# Fitting a minibinder to a RimI-like acetylase

A site that combines a strand edge with a helix face poses a mixed chemical problem. The strand offers backbone hydrogen bonds, while the helix presents nonpolar patches among charged side chains. The target here was a ribosomal protein S18 acetylase RimI-like enzyme from Alphaproteobacteria, and the binder had 67 residues.

Target sequence: MPEAITTRRLTRETAGLLENIADEVFDDEISVQRLKAYLESPGHLMILAVCGKQVIGQIAAYVHRHPDQASDVYIDNLGVAPPFQRRGVARRLVDEVLAWGKTLGCDQAWVVTDPENHAARALYEGRGAAAEPIVMFSYKL

Starting binder: MEYVFLFKNGKLEEVIKTDEPLTPDEWAEILADGGENIDVGWVDVDKELTKEEIEEIAKKILKSLEQ

Folding the sequences together gives this model.
Amino acid sequence: MPEAITTRRLTRETAGLLENIADEVFDDEISVQRLKAYLESPGHLMILAVCGKQVIGQIAAYVHRHPDQASDVYIDNLGVAPPFQRRGVARRLVDEVLAWGKTLGCDQAWVVTDPENHAARALYEGRGAAAEPIVMFSYKL
Amino acid sequence: MEYVFLFKNGKLEEVIKTDEPLTPDEWAEILADGGENIDVGWVDVDKELTKEEIEEIAKKILKSLEQ
Repeated sequence: MPEAITTRRLTRETAGLLENIADEVFDDEISVQRLKAYLESPGHLMILAVCGKQVIGQIAAYVHRHPDQASDVYIDNLGVAPPFQRRGVARRLVDEVLAWGKTLGCDQAWVVTDPENHAARALYEGRGAAAEPIVMFSYKL
Repeated sequence: MEYVFLFKNGKLEEVIKTDEPLTPDEWAEILADGGENIDVGWVDVDKELTKEEIEEIAKKILKSLEQ
């Protein structure tokens, strides 16, 4: 039997899926307090890839609403468990978050990654993204 | 070759057999038609699936969706 993978949008109703997460899907452990705040945030958009009962991939994004411009999707994080890499899981997650963005009225999506992250760059460019050089500034708060 | 399984309100609505992955535009049409209650599963296979195999996979996906 071929192994089926499903994609589920993260909602209050599906949040229980996060009780069984494969290694390296998220950068750190899920905090119950942070998850609650995330689910209450307007514009959150996360898609989980699930095999059996285990979350084996995720893409975390936000829909940004603007008073004077069209909405956009910011892709914040993407992770796929190593045993499931190079099987098209990341590509499907990107494609589906782009599709949800279109459904939600967004006219673009954007993501940043290190210049040296060749795998991420190949993924996004393979899905039609145009790379642009930018300078990111950060403040410690 | 890929089989995409579309579920609406806990019922299998459609199985799409395709040689190329669906594009974001095609996914957006599916999501728009299905609304909030559409769930998606897929398998990649080297050979066409029989009707019995498709039904068995769909049942397994439905069971996992009931979590």

All structures and binding outcomes here were computed, with no affinity measurements behind them.

At the start, the binder's third strand paired with target Ile5 and Thr7. Its first helix lay against the target helix spanning Arg91 to Thr103, and its second covered the target's N-terminal stretch. Each design was built on, and compared with, the best so far, called the working design.

## Tryptophan in place of Glu2

Swapping in tryptophan for binder Glu2 was predicted to weaken binding. Glutamate had formed a salt bridge with target Arg92, which a neutral indole cannot reproduce. The variant could not be placed reliably on the target, so the lost charge pair was only a plausible cause. Glu2 stayed.

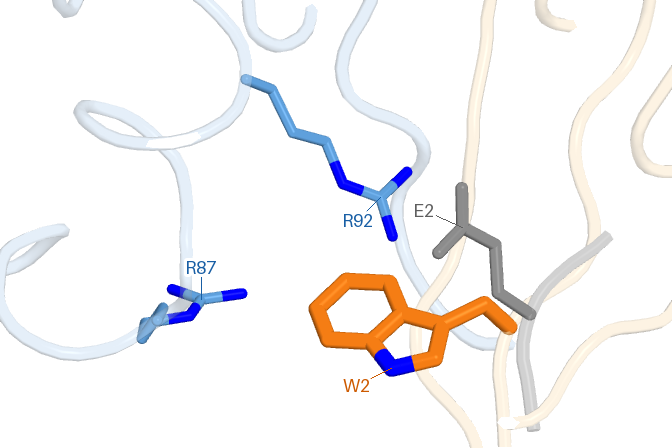
Tryptophan in place of binder Glu2 near target Arg87 and Arg92, with the old side chain gray, the new one orange and target residues blue. Each close-up shows one of several predicted models, with close polar atoms joined by dashes; the text goes by what most predictions agree on, which may be fewer bonds.

## Glutamine in place of Ile57

The Gln57 variant and the working design were expected to bind about equally. In the binder's second helix, isoleucine had touched target Met1 and Pro2, whereas glutamine kept only Met1. Binder Glu53 picked up Met1, and Leu65 took over target Thr6 from Ile61, perhaps compensating. The replacement was not kept.

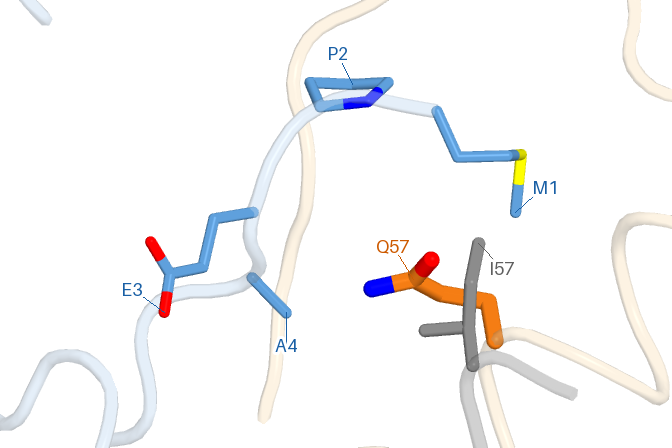
Glutamine in place of binder Ile57, beside target Met1 through Ala4.

## Glutamate in place of Ala28 and tyrosine in place of Asp39

This pair came with a predicted affinity loss and was dropped. Binder Ala28 had nestled against target Ala99 and Lys102, and binder Asp39 had formed a salt bridge with target Arg8. The variant gave no trustworthy binding geometry. Crowding at 28 or the missing charge at 39 could each have contributed.

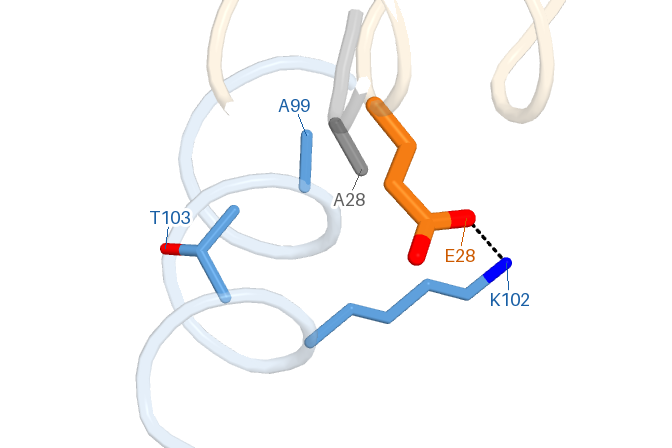
Glutamate in place of binder Ala28, near target Ala99, Lys102 and Thr103.

## Isoleucine in place of Leu31 and tryptophan in place of Ser64

The modelled complex was tighter with these replacements. In the first helix, Ile31 kept leucine's contacts with target Ala99 and Trp100 and added Thr103. In the second, serine had only grazed target Arg8 and Gly52, while the broad indole rested on Ala4 and Gly52. Either could have helped by burying more surface, and both entered the working design.

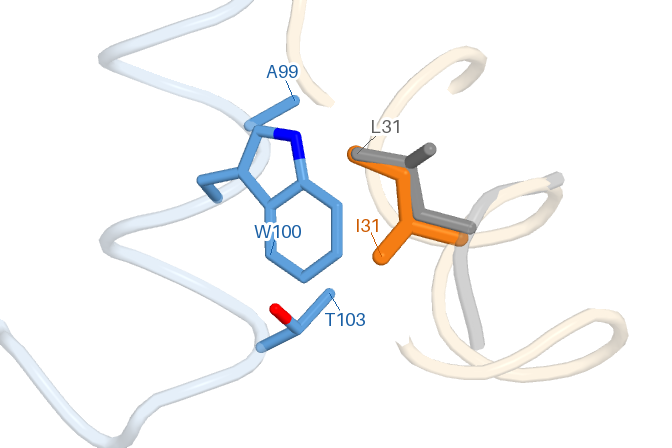
Isoleucine in place of binder Leu31, with target Ala99, Trp100 and Thr103.

## Glycine in place of Val4, leucine in place of Ile31, proline in place of Asp39 and aspartate in place of Glu56

Together, these were predicted to leave a weaker binder. Gly4 gave up a marginal contact with target Arg92, Leu31 lost Thr103, Pro39 broke the salt bridge to Arg8, and the shorter Asp56 no longer held Met1. The first helix lost further contacts, although the second gained some. Glycine and proline also tend to destabilize strands. No single culprit could be identified, and none was kept.

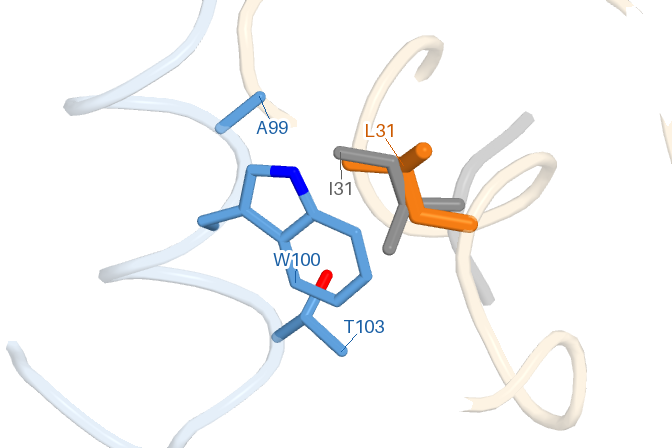
Leucine in place of binder Ile31, with target Ala99, Trp100 and Thr103.

## Phenylalanine in place of Ile57

Against the working design, the Phe57 variant was computed to bind more weakly. The ring kept target Met1 and traded Pro2 for Ala4, while binder Glu56 lost Met1. Since glutamine had given up Pro2 without a penalty, that loss alone did not explain the result. Ile57 remained.

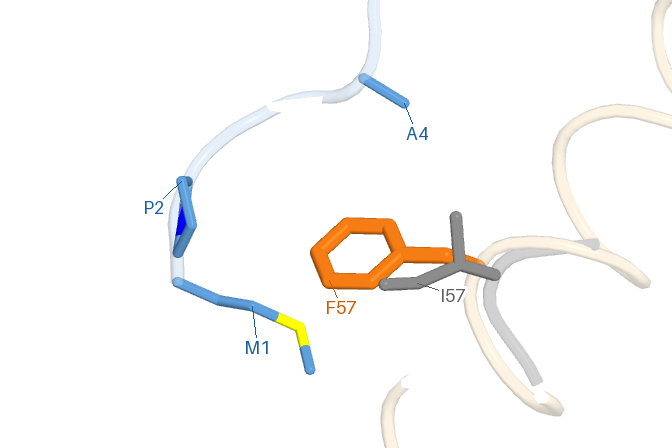
Phenylalanine in place of binder Ile57, near target Met1, Pro2 and Ala4.

## Tyrosine in place of Trp27

The prediction for Tyr27 was a loss of affinity. From the binder's first helix, tryptophan had spanned target Arg92, Glu96 and Ala99, but tyrosine reached only Glu96. The smaller ring apparently gave up coverage without finding a compensating fit, and it was set aside.

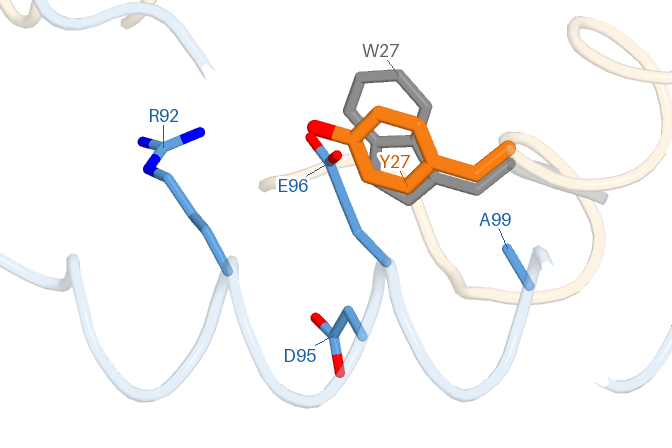
Tyrosine in place of binder Trp27, facing target Arg92, Asp95, Glu96 and Ala99.

## Glutamine in place of Trp42

The Gln42 complex was predicted to be far weaker. Trp42, on the binder's pairing strand, had made a backbone hydrogen bond to target Ile5 while its ring lay against Ile5, Val89 and Arg92. With glutamine, no dependable placement emerged. Glutamine can make the same backbone bond, so the missing ring, which bridged the target's strand and helix, was the likelier cause. Trp42 stayed.

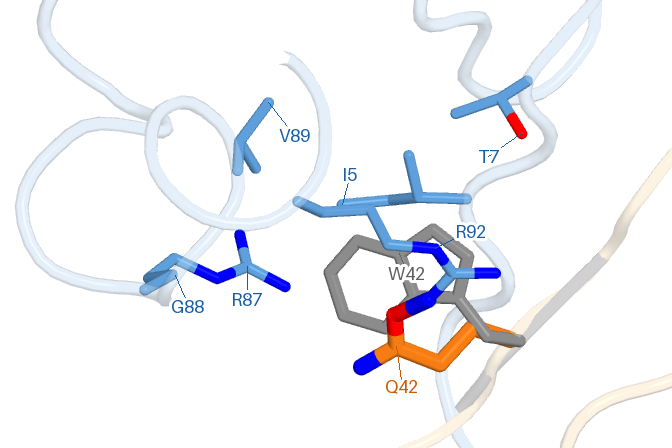
Glutamine in place of binder Trp42, near target Ile5, Thr7, Val89 and Arg92.

## Isoleucine in place of Pro24 and Val40, leucine in place of Val43 and tryptophan in place of Ile57

Swapping these in gave a stronger predicted binder. Ile24 kept proline's contacts with target Asp95 and Leu98, and Ile40 kept the backbone bond to Thr7. The longer Leu43 added Glu3 to Pro2 and Ala4, and Trp57 covered Pro2 and Ala4 instead of Met1 and Pro2. Binder Leu65 gained Thr6, while Glu56 lost Met1. Fuller nonpolar coverage may have helped, but the credit belonged to the group, which was carried forward whole.

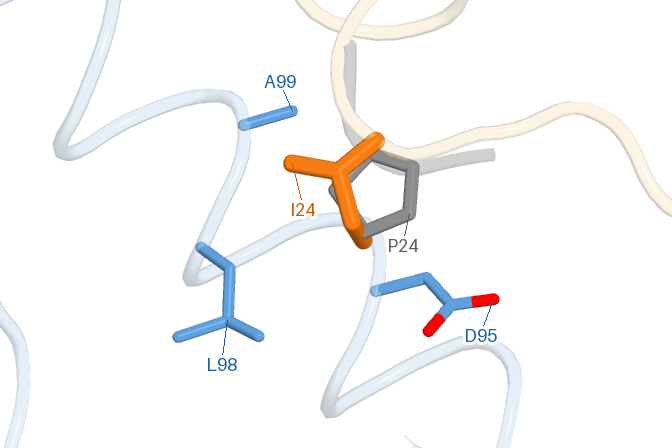
Isoleucine in place of binder Pro24, with target Asp95, Leu98 and Ala99.

## Leucine in place of Ala28

The Leu28 variant bound far more weakly in the model. Binder Ala28 had sat against target Ala99 and Lys102, with a backbone hydrogen bond to Thr103. Leucine touched Lys102 and Thr103 but lost Ala99 and that bond. Binder Ile24 and Asp39 also lost packing against Asp95 and Arg8, respectively, suggesting that the extra bulk pushed the partners apart. Alanine was retained.

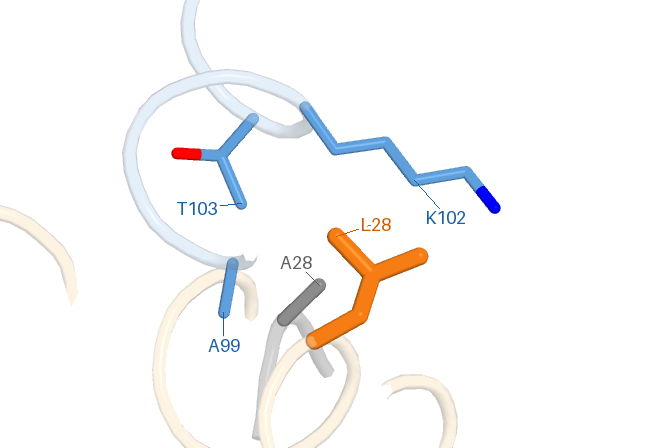
Leucine in place of binder Ala28, beside target Ala99, Lys102 and Thr103.

## Valine in place of Ile40

Restoring valine made little difference to predicted affinity. Both of these strand-friendly, beta-branched residues made the backbone bond to target Thr7, although binder Trp42 lost its packing against that threonine. Isoleucine's extra carbon seemed dispensable, but the working design kept it.

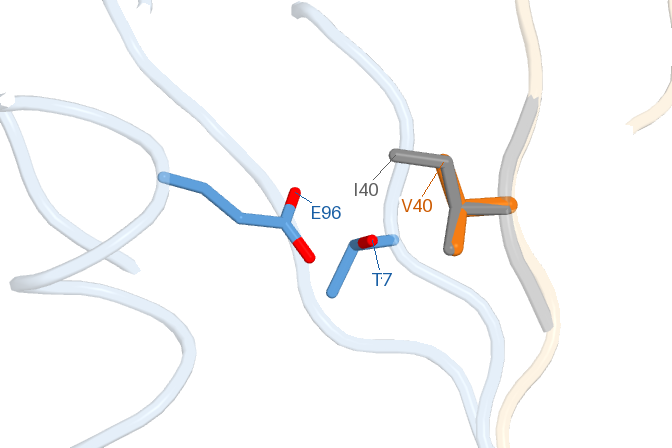
Valine in place of binder Ile40, near target Thr7 and Glu96.

## Asparagine in place of Ile24

The Asn24 complex was expected to hold about as tightly as the working design. Isoleucine had leaned on target Asp95 and Leu98, while asparagine only brushed these, Ala99 and Lys102. Binder Val45 also lost target Pro2. The thinner contacts did not account for the unchanged outcome, and Ile24 stayed.

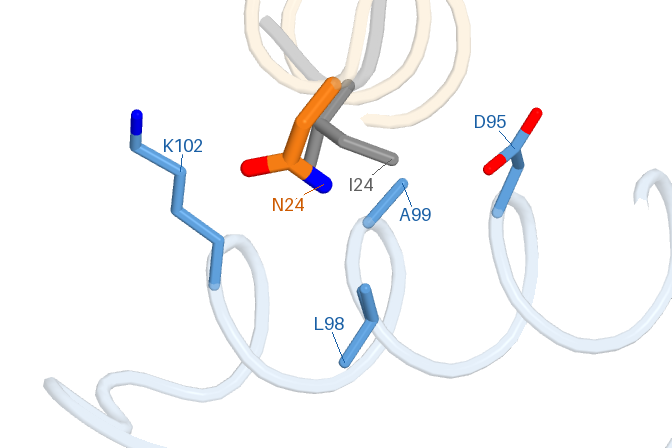
Asparagine in place of binder Ile24, with target Asp95, Leu98, Ala99 and Lys102.

## Leucine in place of Trp27

Swapping in leucine was predicted to strengthen binding. By this stage, binder Trp27 only skimmed target Arg92, Asp95, Glu96 and Ala99. Leucine settled against Asp95, and binder Trp42 gained a hydrogen bond to target Thr7. Tyrosine had been a setback on an earlier background, so shrinking the residue was no general remedy, and leucine's nonaromatic shape may simply have fitted better. Leu27 joined the working design.

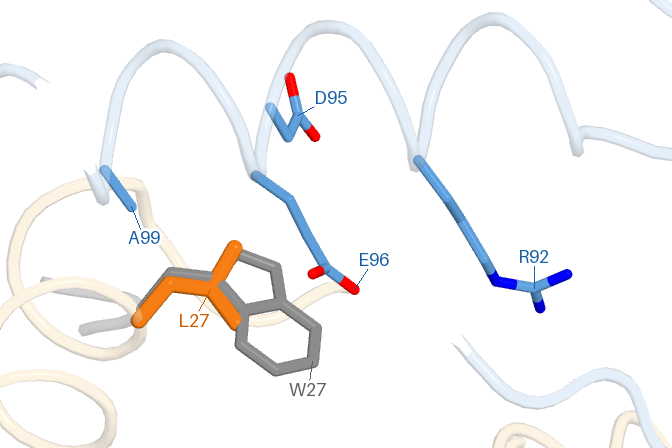
Leucine in place of binder Trp27, facing target Arg92, Asp95, Glu96 and Ala99.

## Glutamate in place of Asp25

The Glu25 variant and the working design had about the same computed affinity. Aspartate's salt bridge from the first helix to target Lys102 became a glancing contact. Either that pair contributed little or the retained negative charge sufficed. Asp25 was left in place.

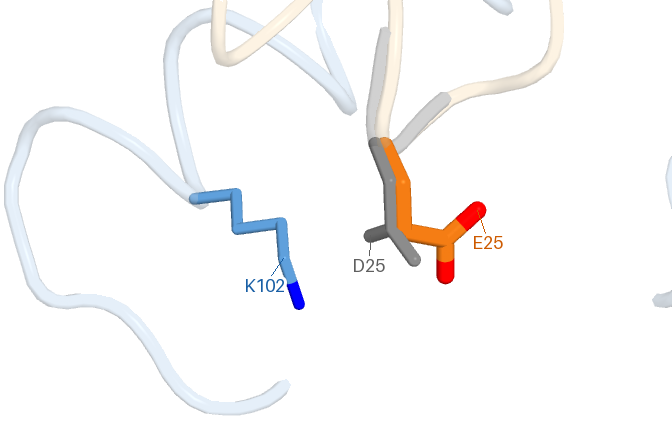
Glutamate in place of binder Asp25, beside target Lys102.

## Isoleucine in place of Leu43

This replacement brought a predicted drop in affinity. Leucine had covered target Pro2 and Ala4, but isoleucine kept only Ala4, and neighboring binder Trp42 lost its hydrogen bond to target Thr7. The two are isomers, so branching closer to the backbone probably cost useful reach. Leu43 remained.

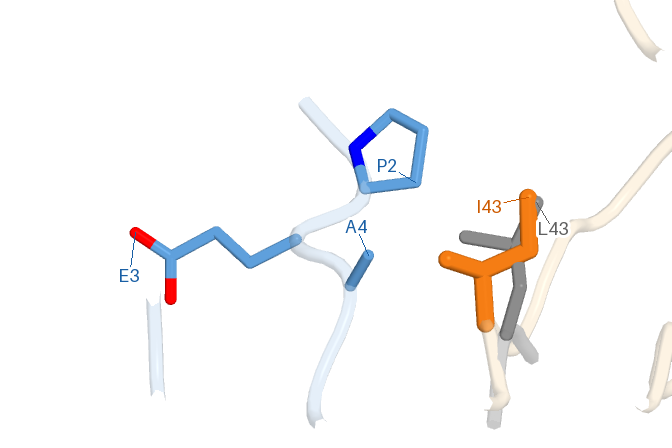
Isoleucine in place of binder Leu43, near target Pro2, Glu3 and Ala4.

## Alanine in place of Ile24

The Ala24 complex was far less tight in the prediction. Isoleucine now covered target Asp95, Leu98 and Ala99, whereas alanine touched only Leu98. Because asparagine had been tolerated before Leu27 arrived, side-chain size may have mattered more here than hydrophobicity. Alanine was rejected.

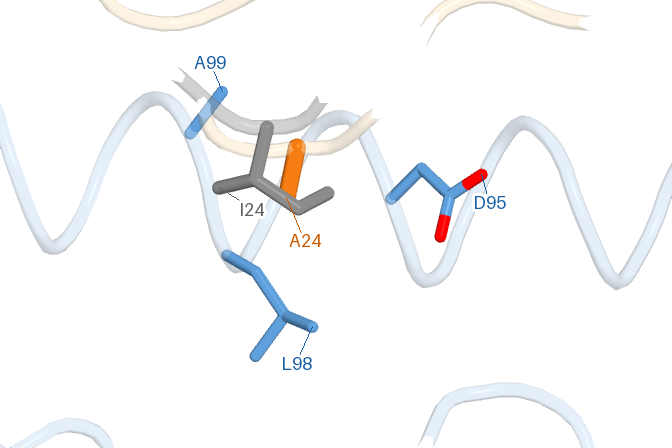
Alanine in place of binder Ile24, with target Asp95, Leu98 and Ala99.

## Histidine in place of Ile40 and valine in place of Gln67

These replacements left a far weaker predicted binder. His40 kept the backbone bond to target Thr7, added hydrogen bonds to Thr7 and Glu96, and lay against Glu96. However, binder Trp42 lost its own bond to Thr7, and at the binder's tip Val67 gave up a faint contact with target Lys53. Histidine may have disturbed Trp42, though the replacements were not separated. Neither was kept.

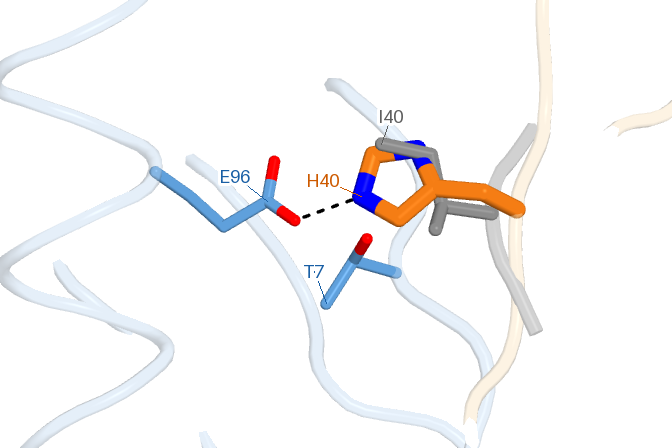
Histidine in place of binder Ile40, near target Thr7 and Glu96.

## What this target wanted

The best design overall was the one that introduced Leu27, carrying Ile24, Ile31, Ile40, Leu43, Trp57 and Trp64 from earlier. It was predicted to bind far better than the starting binder, with a confidently modelled interface.

Final binder: MEYVFLFKNGKLEEVIKTDEPLTIDELAEIIADGGENIDIGWLDVDKELTKEEIEEWAKKILKWLEQ

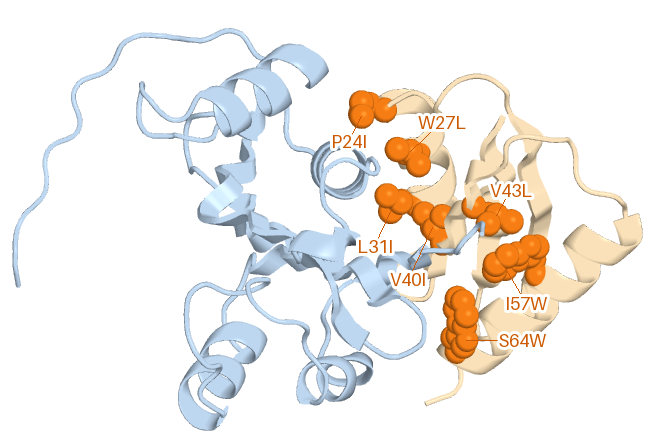
The final complex, with the target pale blue, the binder pale orange and side chains that differ from the start as orange spheres.

The predictions favored a binder strand paired with target Ile5 and Thr7, carrying valine or isoleucine at 40, tryptophan at 42 and leucine at 43. Against the target helix, they favored a medium-sized residue at binder position 24, leucine at 27 and little bulk at 28. Binder Ile31, Trp57 and Trp64 added nonpolar coverage, though each arrived with other replacements.

Acidic binder residues complemented the target's basic ones. Glu2 and Asp44 paired with Arg92, Asp39 with Arg8, Glu36 with Arg9 and Asp25 with Lys102, although that last bridge could loosen without a predicted cost.

The predictions argued most strongly against losing the ring at 42, crowding 28 or trimming 24 to alanine. They also disfavored tryptophan at 2, tyrosine at 27, isoleucine at 43 and phenylalanine at 57.